The target is a dynein light chain from a fluke of the order Plagiorchiida. Its site combines a helix bearing acidic and hydrophobic side chains with a stretch near the N-terminus.

Target sequence: MGEVSAIVEGCTMNDEMLEEAVAVSSEAMQQFTLNKDIAAYVKREFDKKYDKSWHCVVGRDYGSFVTHETEHFVDFRLEGLAFLLFKTV

Starting nanobody: AVQLQASGGGFVQPGGSLRLSCAASGFTVNSRAMGWFRQAPGKEREFVSAILRYVERTYYADSVKGRFTISRDNSKNTVYLQMNSLRAEDTATYYCAAPLKPTNDPDRESKYDYWGQGTQVTVSS

A model of the two together, with the target as the first chain:
């Protein structure tokens, strides 16, 4: 968890939330191998910490375009996986 | 125990370069935000640069943008400050620091709890 830095592709989150997104995603990658399980873990942790409703997409190569709540969006890469994490009403 | 040790200071002519190192023990440098601050004689300590934990996101004081680069080497548990195009006004004692808690204000001195001993940088003809 402490050995790898993420590369941010886009972000509207504050710094604390951004750091937490990467920390939780790294935890998910340590526990699960399937991208769907990684995404589920990240979404659930964010729902617990920052209220519902969060959505997470994990993969290696995809395009995306989403509508999200102000200051509740991040798109980053960690160890070659792309993470899209955002909140809606 | 958390310890931070800054090193790499020295005397340099204007336009020169130095690289400062901040070696950490008691935590991994990727697991906390890390900041550099400096204090010239008779002045208040001021923010220089910071890097967030887990991410390659960096911040710089306006006075050093384009000249200084902060970086992290996780294998050596060390943060660096590469200082290029040095000026007389960069003369100061440089300190590295880390917060106890995550912060949204990485440029605020009051958010940092762990401080290293300073290293002197003197830029003079």
């Amino acid at each position: 968890m402490g050995e790898v830095s993420a590369i941010v592709e886009g972000c509207t989150m504050n710094d604390e939330m951004l750091e937490e997104a990467v920390a939780v995603s790294s935890e998910a990658m340590q526990q699960f191998t399937l991208n769907k399980d990684i995404a589920a873990y990240v979404k659930r942790e964010f729902d617990k910490k920052y209220d519902k409703s969060w959505h997470c997409v994990v993969g290696r190569d995809y395009g995306s375009f989403v509508t999200h709540e102000t200051e509740h969006f991040v798109d980053f890469r960690l160890e070659g996986l792309a993470f899209l994490l955002f909140k809606t009403v | 125990a958390v310890q931070l040790q800054a090193s790499g200071g020295g005397f340099v002519q204007p336009g020169g370069s130095l690289r400062l190192s901040c070696a950490a023990s008691g935590f991994t440098v990727n697991s906390r935000a890390m900041g550099w601050f400096r204090q010239a004689p008779g002045k208040e300590r001021e923010f220089v640069s910071a890097i967030l934990r887990y991410v390659e996101r960096t911040y710089y004081a306006d006075s050093v943008k384009g000249r200084f680069t902060i970086s992290r080497d996780n294998s050596k548990n060390t943060v660096y400050l590469q200082m290029n195009s040095l000026r007389a006004e960069d003369t100061a004692t440089y300190y590295c620091a880390a917060p106890l808690k995550p912060t949204n204000d990485p440029d605020r001195e009051s958010k940092y709890d762990y401080w290293g001993q300073g290293t002197q940088v003197t830029v003079s003809s």

Numbering runs sequentially along each chain, without an antibody scheme. The binder's CDR2 loop lies against the target's helix, from Asp15 to Ala23, with CDR1 and CDR3 on its flanks. Each variant is made from, and compared with, the best design so far, called the template. Every structure and outcome here is computed rather than measured.

## Position 28

How does Thr28→Arg rate as a change to binding?

Result: Neutral, by prediction, so the template stays.

In CDR1, threonine only grazes the target's Gly2, whereas arginine forms a salt bridge with Glu3. The binder's Tyr54 gains packing too, but its Asn30 and Glu56 lose hydrogen bonds to the target's Ser5 and Ala6. Gains and losses may cancel.

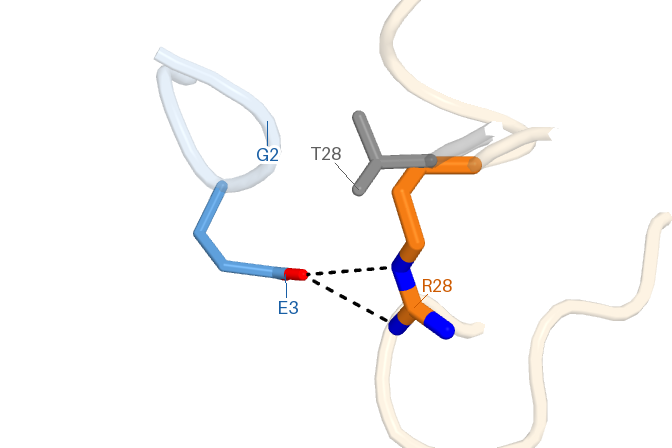
Thr28→Arg, with the old side chain gray, the new one orange, and the target's Gly2 and Glu3 blue. Each close-up shows one of several predicted models, with close polar atoms joined by dashes; some don't hold up in repeat predictions, and the text doesn't count them.

## Positions 30, 57 and 102

What word describes the effect of Asn30→Glu, Arg57→Glu and Pro102→Asp together?

Result: Decline, predicted to be steep.

In the template, Asn30 hydrogen-bonds to the target's Val4 and Ser5, Arg57 rests on Leu18, and Pro102 skims Glu16 and Glu19. The variant cannot be placed reliably. Added negative charge plausibly repels this acidic site, though no edit is isolated.

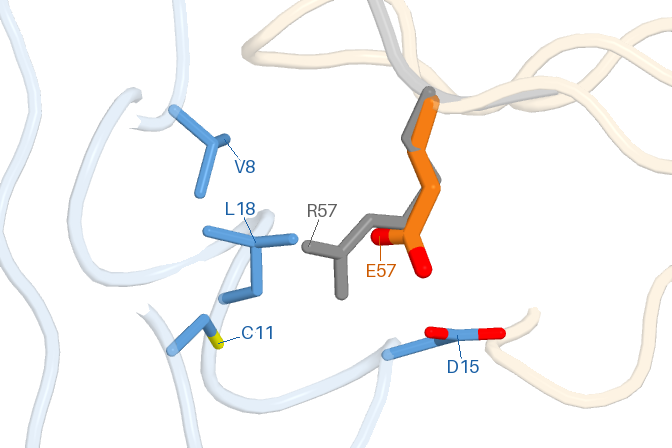
Arg57→Glu laid onto the template's pose, near the target's Asp15 and Leu18.

## Position 55

Is Val55→Leu likely to strengthen binding?

Result: No, it is predicted to weaken it greatly.

This CDR2 valine nestles against the target's Val8, Leu18 and Val22. Leucine is also hydrophobic, yet yields no dependable complex, suggesting little room for a longer side chain.

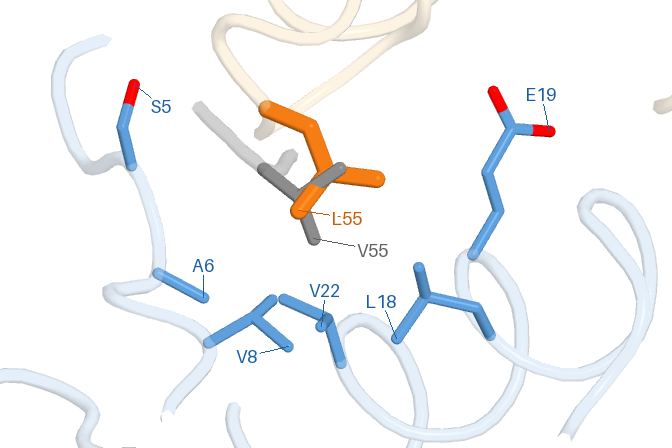
Val55→Leu beside the target's Val8, Leu18 and Val22.

## Position 57

How does Arg57→His alter the interaction?

Result: The modelled interaction is diminished.

Both side chains lie against the target's Leu18, so the contacts do not explain the loss. Histidine is mostly uncharged, which may suit the acidic surroundings less well.

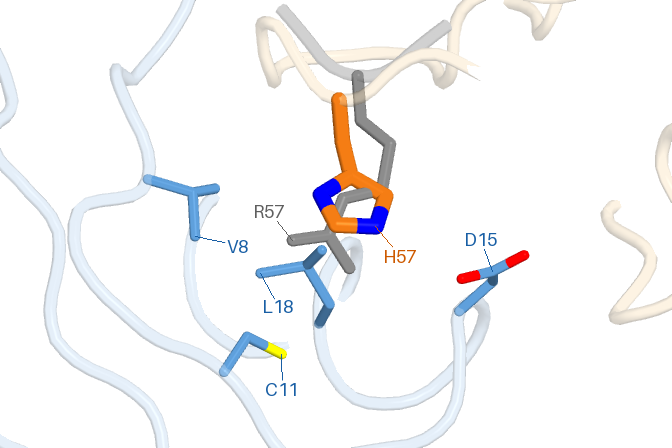
Arg57→His near the target's Asp15 and Leu18.

## Position 104

What does Asn104→Gln mean for target engagement?

Result: Much weaker predicted engagement.

Asn104, in CDR3, touches the target's Asn14 and hydrogen-bonds to the backbone of Asp15 and Glu16, where the helix begins. Glutamine gives no convincing fit, perhaps because its extra methylene carries the amide out of position.

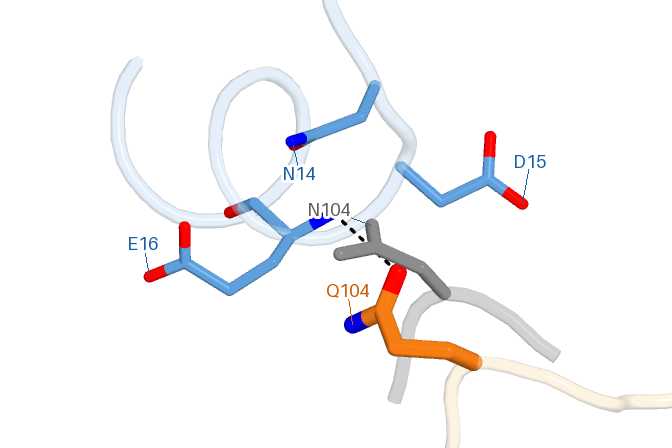
Asn104→Gln beside the target's Asn14, Asp15 and Glu16.

## Positions 55, 56 and 59

Are Val55→Glu, Glu56→Asp and Tyr59→Phe together positive, negative or null for affinity?

Result: Strongly negative, by prediction.

No reliable arrangement emerges. The edits put charge against a hydrophobic patch, shorten a side chain that meets the target's Ser5, and remove the hydroxyl that presumably bonds to Asp15. Any of these could contribute.

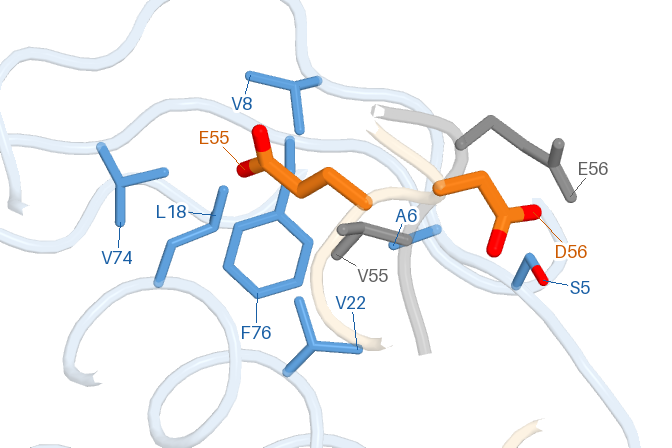
Val55→Glu and Glu56→Asp laid onto the template's pose, near the target's Ser5, Leu18 and Val22.

## Position 54

How does Tyr54→Met rate as a change to binding?

Result: Beneficial, by prediction, and this variant becomes the template.

Methionine keeps tyrosine's backbone hydrogen bond with the target's Ala6 and its packing against Val22 and Ala23, while the binder's Val55 loses touch with the target's Val8. A slim, flexible side chain may fit the helix better, though the contacts alone do not show why.

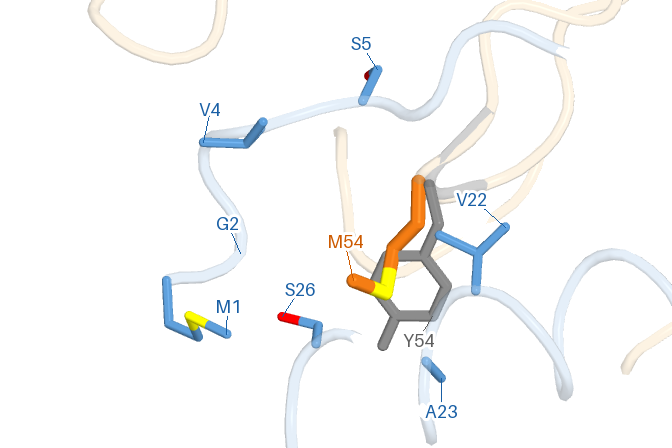
Tyr54→Met beside the target's Val22, Ala23 and Ser26.

## Position 55 again

What follows from Val55→Asp?

Result: Decline, computed to be large.

Valine covers the target's Leu18 and Val22, and with aspartate the binder has no settled placement. The sizes are similar, so the likely cost is burying a charge against hydrocarbon.

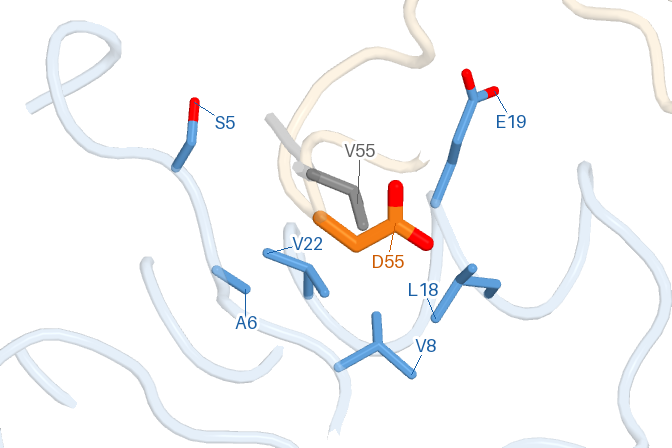
Val55→Asp laid onto the template's pose, near the target's Leu18, Glu19 and Val22.

## Position 57 again

Is Arg57→Lys likely to strengthen binding?

Result: Yes, by prediction, and lysine joins the template.

Arginine leans on the target's Leu18, whereas lysine forms a salt bridge with Asp15. Both are positive, so placement of the charge seems to matter. Histidine, shorter and mostly neutral, makes no such bridge.

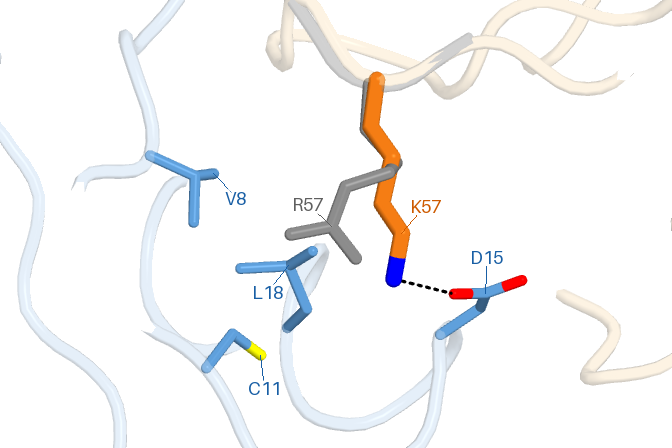
Arg57→Lys near the target's Asp15 and Leu18.

## Positions 28, 103 and 109

How do Thr28→Arg, Thr103→His and Glu109→Pro together alter the interaction?

Result: The modelled interaction is enhanced, and all three carry forward.

Arg28 bridges to the target's Glu3, where threonine has no lasting contact. In CDR3, residue 103 still only brushes the target's Asp15 and Glu16, and residue 109 stays off the interface. Thr28→Arg alone is neutral on the starting design, so the bridge cannot simply take the credit.

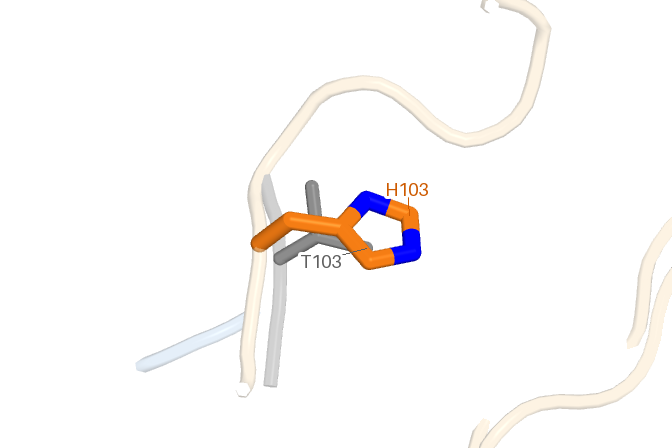
Thr103→His, with no target residue close enough to draw.

## Positions 53, 54 and 55

What do Arg53→His, Met54→Thr and Val55→Asn mean for target engagement?

Result: Far weaker expected engagement.

The template's Arg53 pairs with the target's Glu19 and Glu20, while its Met54 and Val55 cover the helix's hydrophobic face. The variant gives no trustworthy complex. Lost charge and added polarity are both plausible causes.

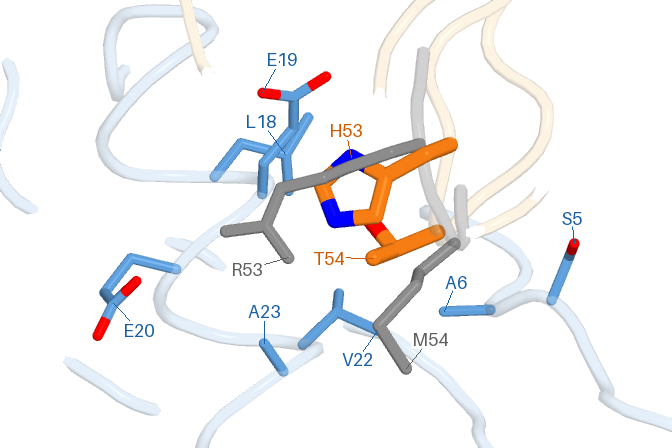
Met54→Thr and Arg53→His laid onto the template's pose, near the target's Glu19, Glu20 and Val22.

## Position 105

Is Asp105→Tyr positive, negative or null for affinity?

Result: Sharply negative, as computed.

Asp105 has no stable contact with the target, yet tyrosine leaves the binder's placement uncertain. The contacts offer no explanation, though aspartate may help shape CDR3 around its neighbor Asn104.

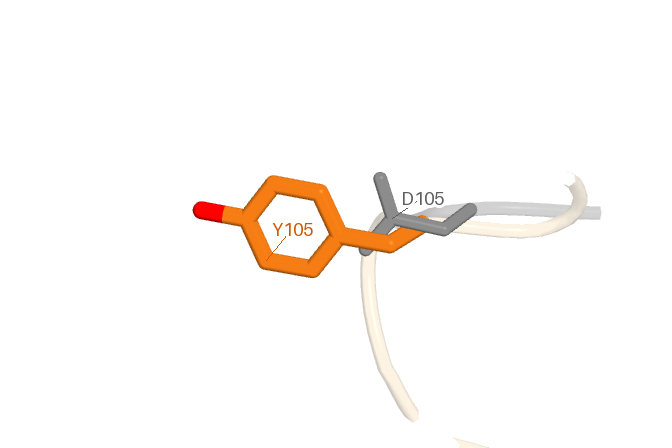
Asp105→Tyr, with no target residue near enough to show.

## Positions 30, 55 and 57

How do Asn30→Lys, Val55→Leu and Lys57→Tyr rate as a change to binding?

Result: Very harmful, by prediction.

The edits replace residues that hydrogen-bond to the target's Val4 and Ser5, cover Leu18 and Val22, and bridge to Asp15. No credible fit remains. Val55→Leu is damaging alone on the starting design and may suffice here.

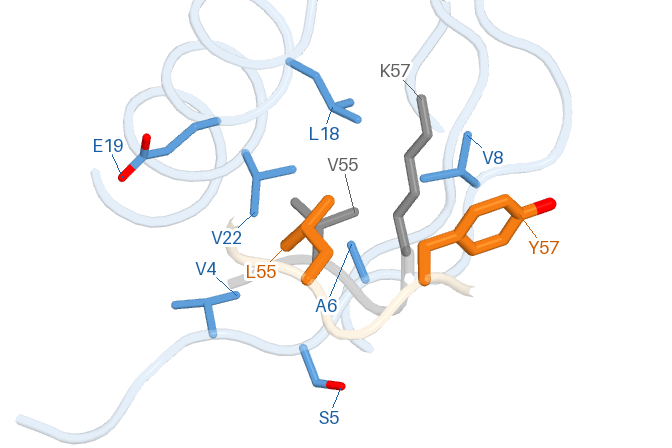
Val55→Leu and Lys57→Tyr near the target's Val8, Leu18 and Val22.

## Position 53

What word describes the effect of Arg53→His alone?

Result: Decline, predicted to be severe.

Arginine lies along the target's Glu19, hydrogen-bonds to it through its own backbone, and forms salt bridges with Glu19 and Glu20. Histidine yields no well-defined complex, probably lacking the reach, the charge or both.

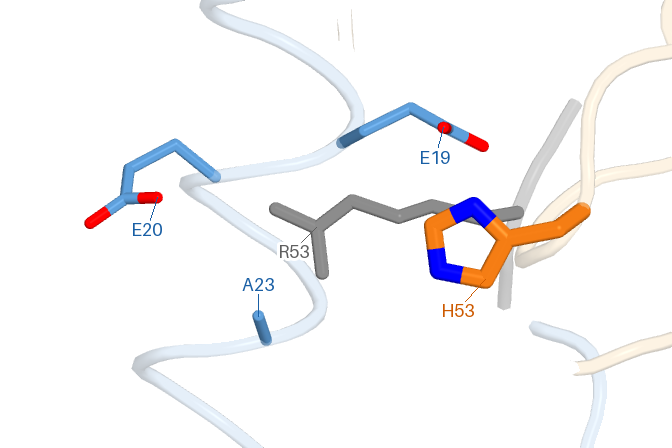
Arg53→His beside the target's Glu19, Glu20 and Ala23.

## Position 31

Is Ser31→Asn likely to strengthen binding?

Result: Yes, as modelled, and asparagine enters the template.

Neither residue at this CDR1 position holds a contact with the target, and the binder's Arg53 even loses its salt bridge to the target's Glu19. The contacts leave this gain unexplained.

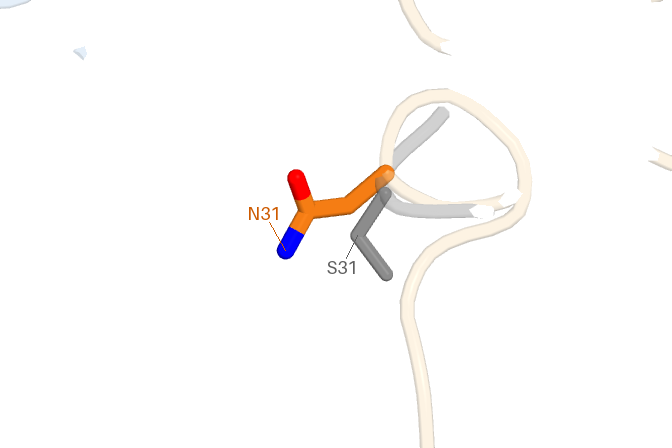
Ser31→Asn, with no target residue within drawing distance.

## Positions 28, 52 and 54

How do Arg28→Thr, Leu52→Ser and Met54→Tyr together alter the interaction?

Result: The computed interaction is greatly diminished, so the template stays.

The variant cannot be positioned with confidence. It gives up the arginine that pairs with the target's Glu3, reverses the favorable methionine edit, and shrinks a leucine lying against the target's Asp15 and Glu19. Their separate shares are unknown.

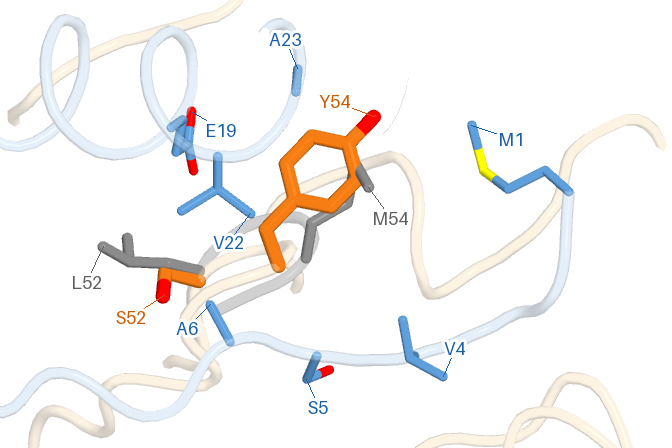
Met54→Tyr and Leu52→Ser laid onto the template's pose, near the target's Glu19, Val22 and Ala23.

## What this target asks of a binder

The best design carries Thr28→Arg, Ser31→Asn, Tyr54→Met, Arg57→Lys, Thr103→His and Glu109→Pro. It is predicted to be far better than the start, with a confidently modelled interface.

Final sequence: AVQLQASGGGFVQPGGSLRLSCAASGFRVNNRAMGWFRQAPGKEREFVSAILRMVEKTYYADSVKGRFTISRDNSKNTVYLQMNSLRAEDTATYYCAAPLKPHNDPDRPSKYDYWGQGTQVTVSS

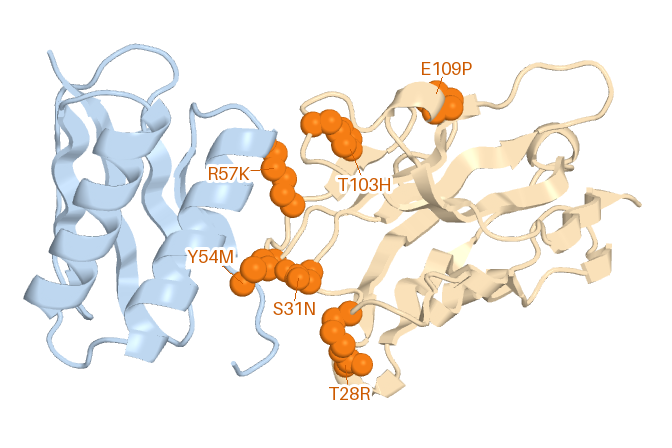
The final complex, with the target pale blue, the binder pale orange, and side chains that differ from the start as orange spheres.

The predictions favor a CDR2 that matches both characters of the helix. For the target's hydrophobic Leu18, Val22 and Ala23, they prefer flexible Met54 and compact Val55. For its acidic Asp15 and Glu19, they prefer long, positive Lys57 and Arg53, accompanied by Leu52's packing and Tyr59's hydrogen bond.

Around this core, the favored binder keeps the short amide of Asn104 at the start of the helix. Its Asn30, Glu56 and framework Arg72 hydrogen-bond to the target's Val4 to Ala6 stretch, and its Arg28 pairs with the target's Glu3, although none of these four has a benefit shown in isolation.

The predictions argue against a larger or charged residue at binder position 55, histidine at 53 or 57, a longer amide at 104, tyrosine at 105 and, less certainly, extra acidic residues facing this already acidic site.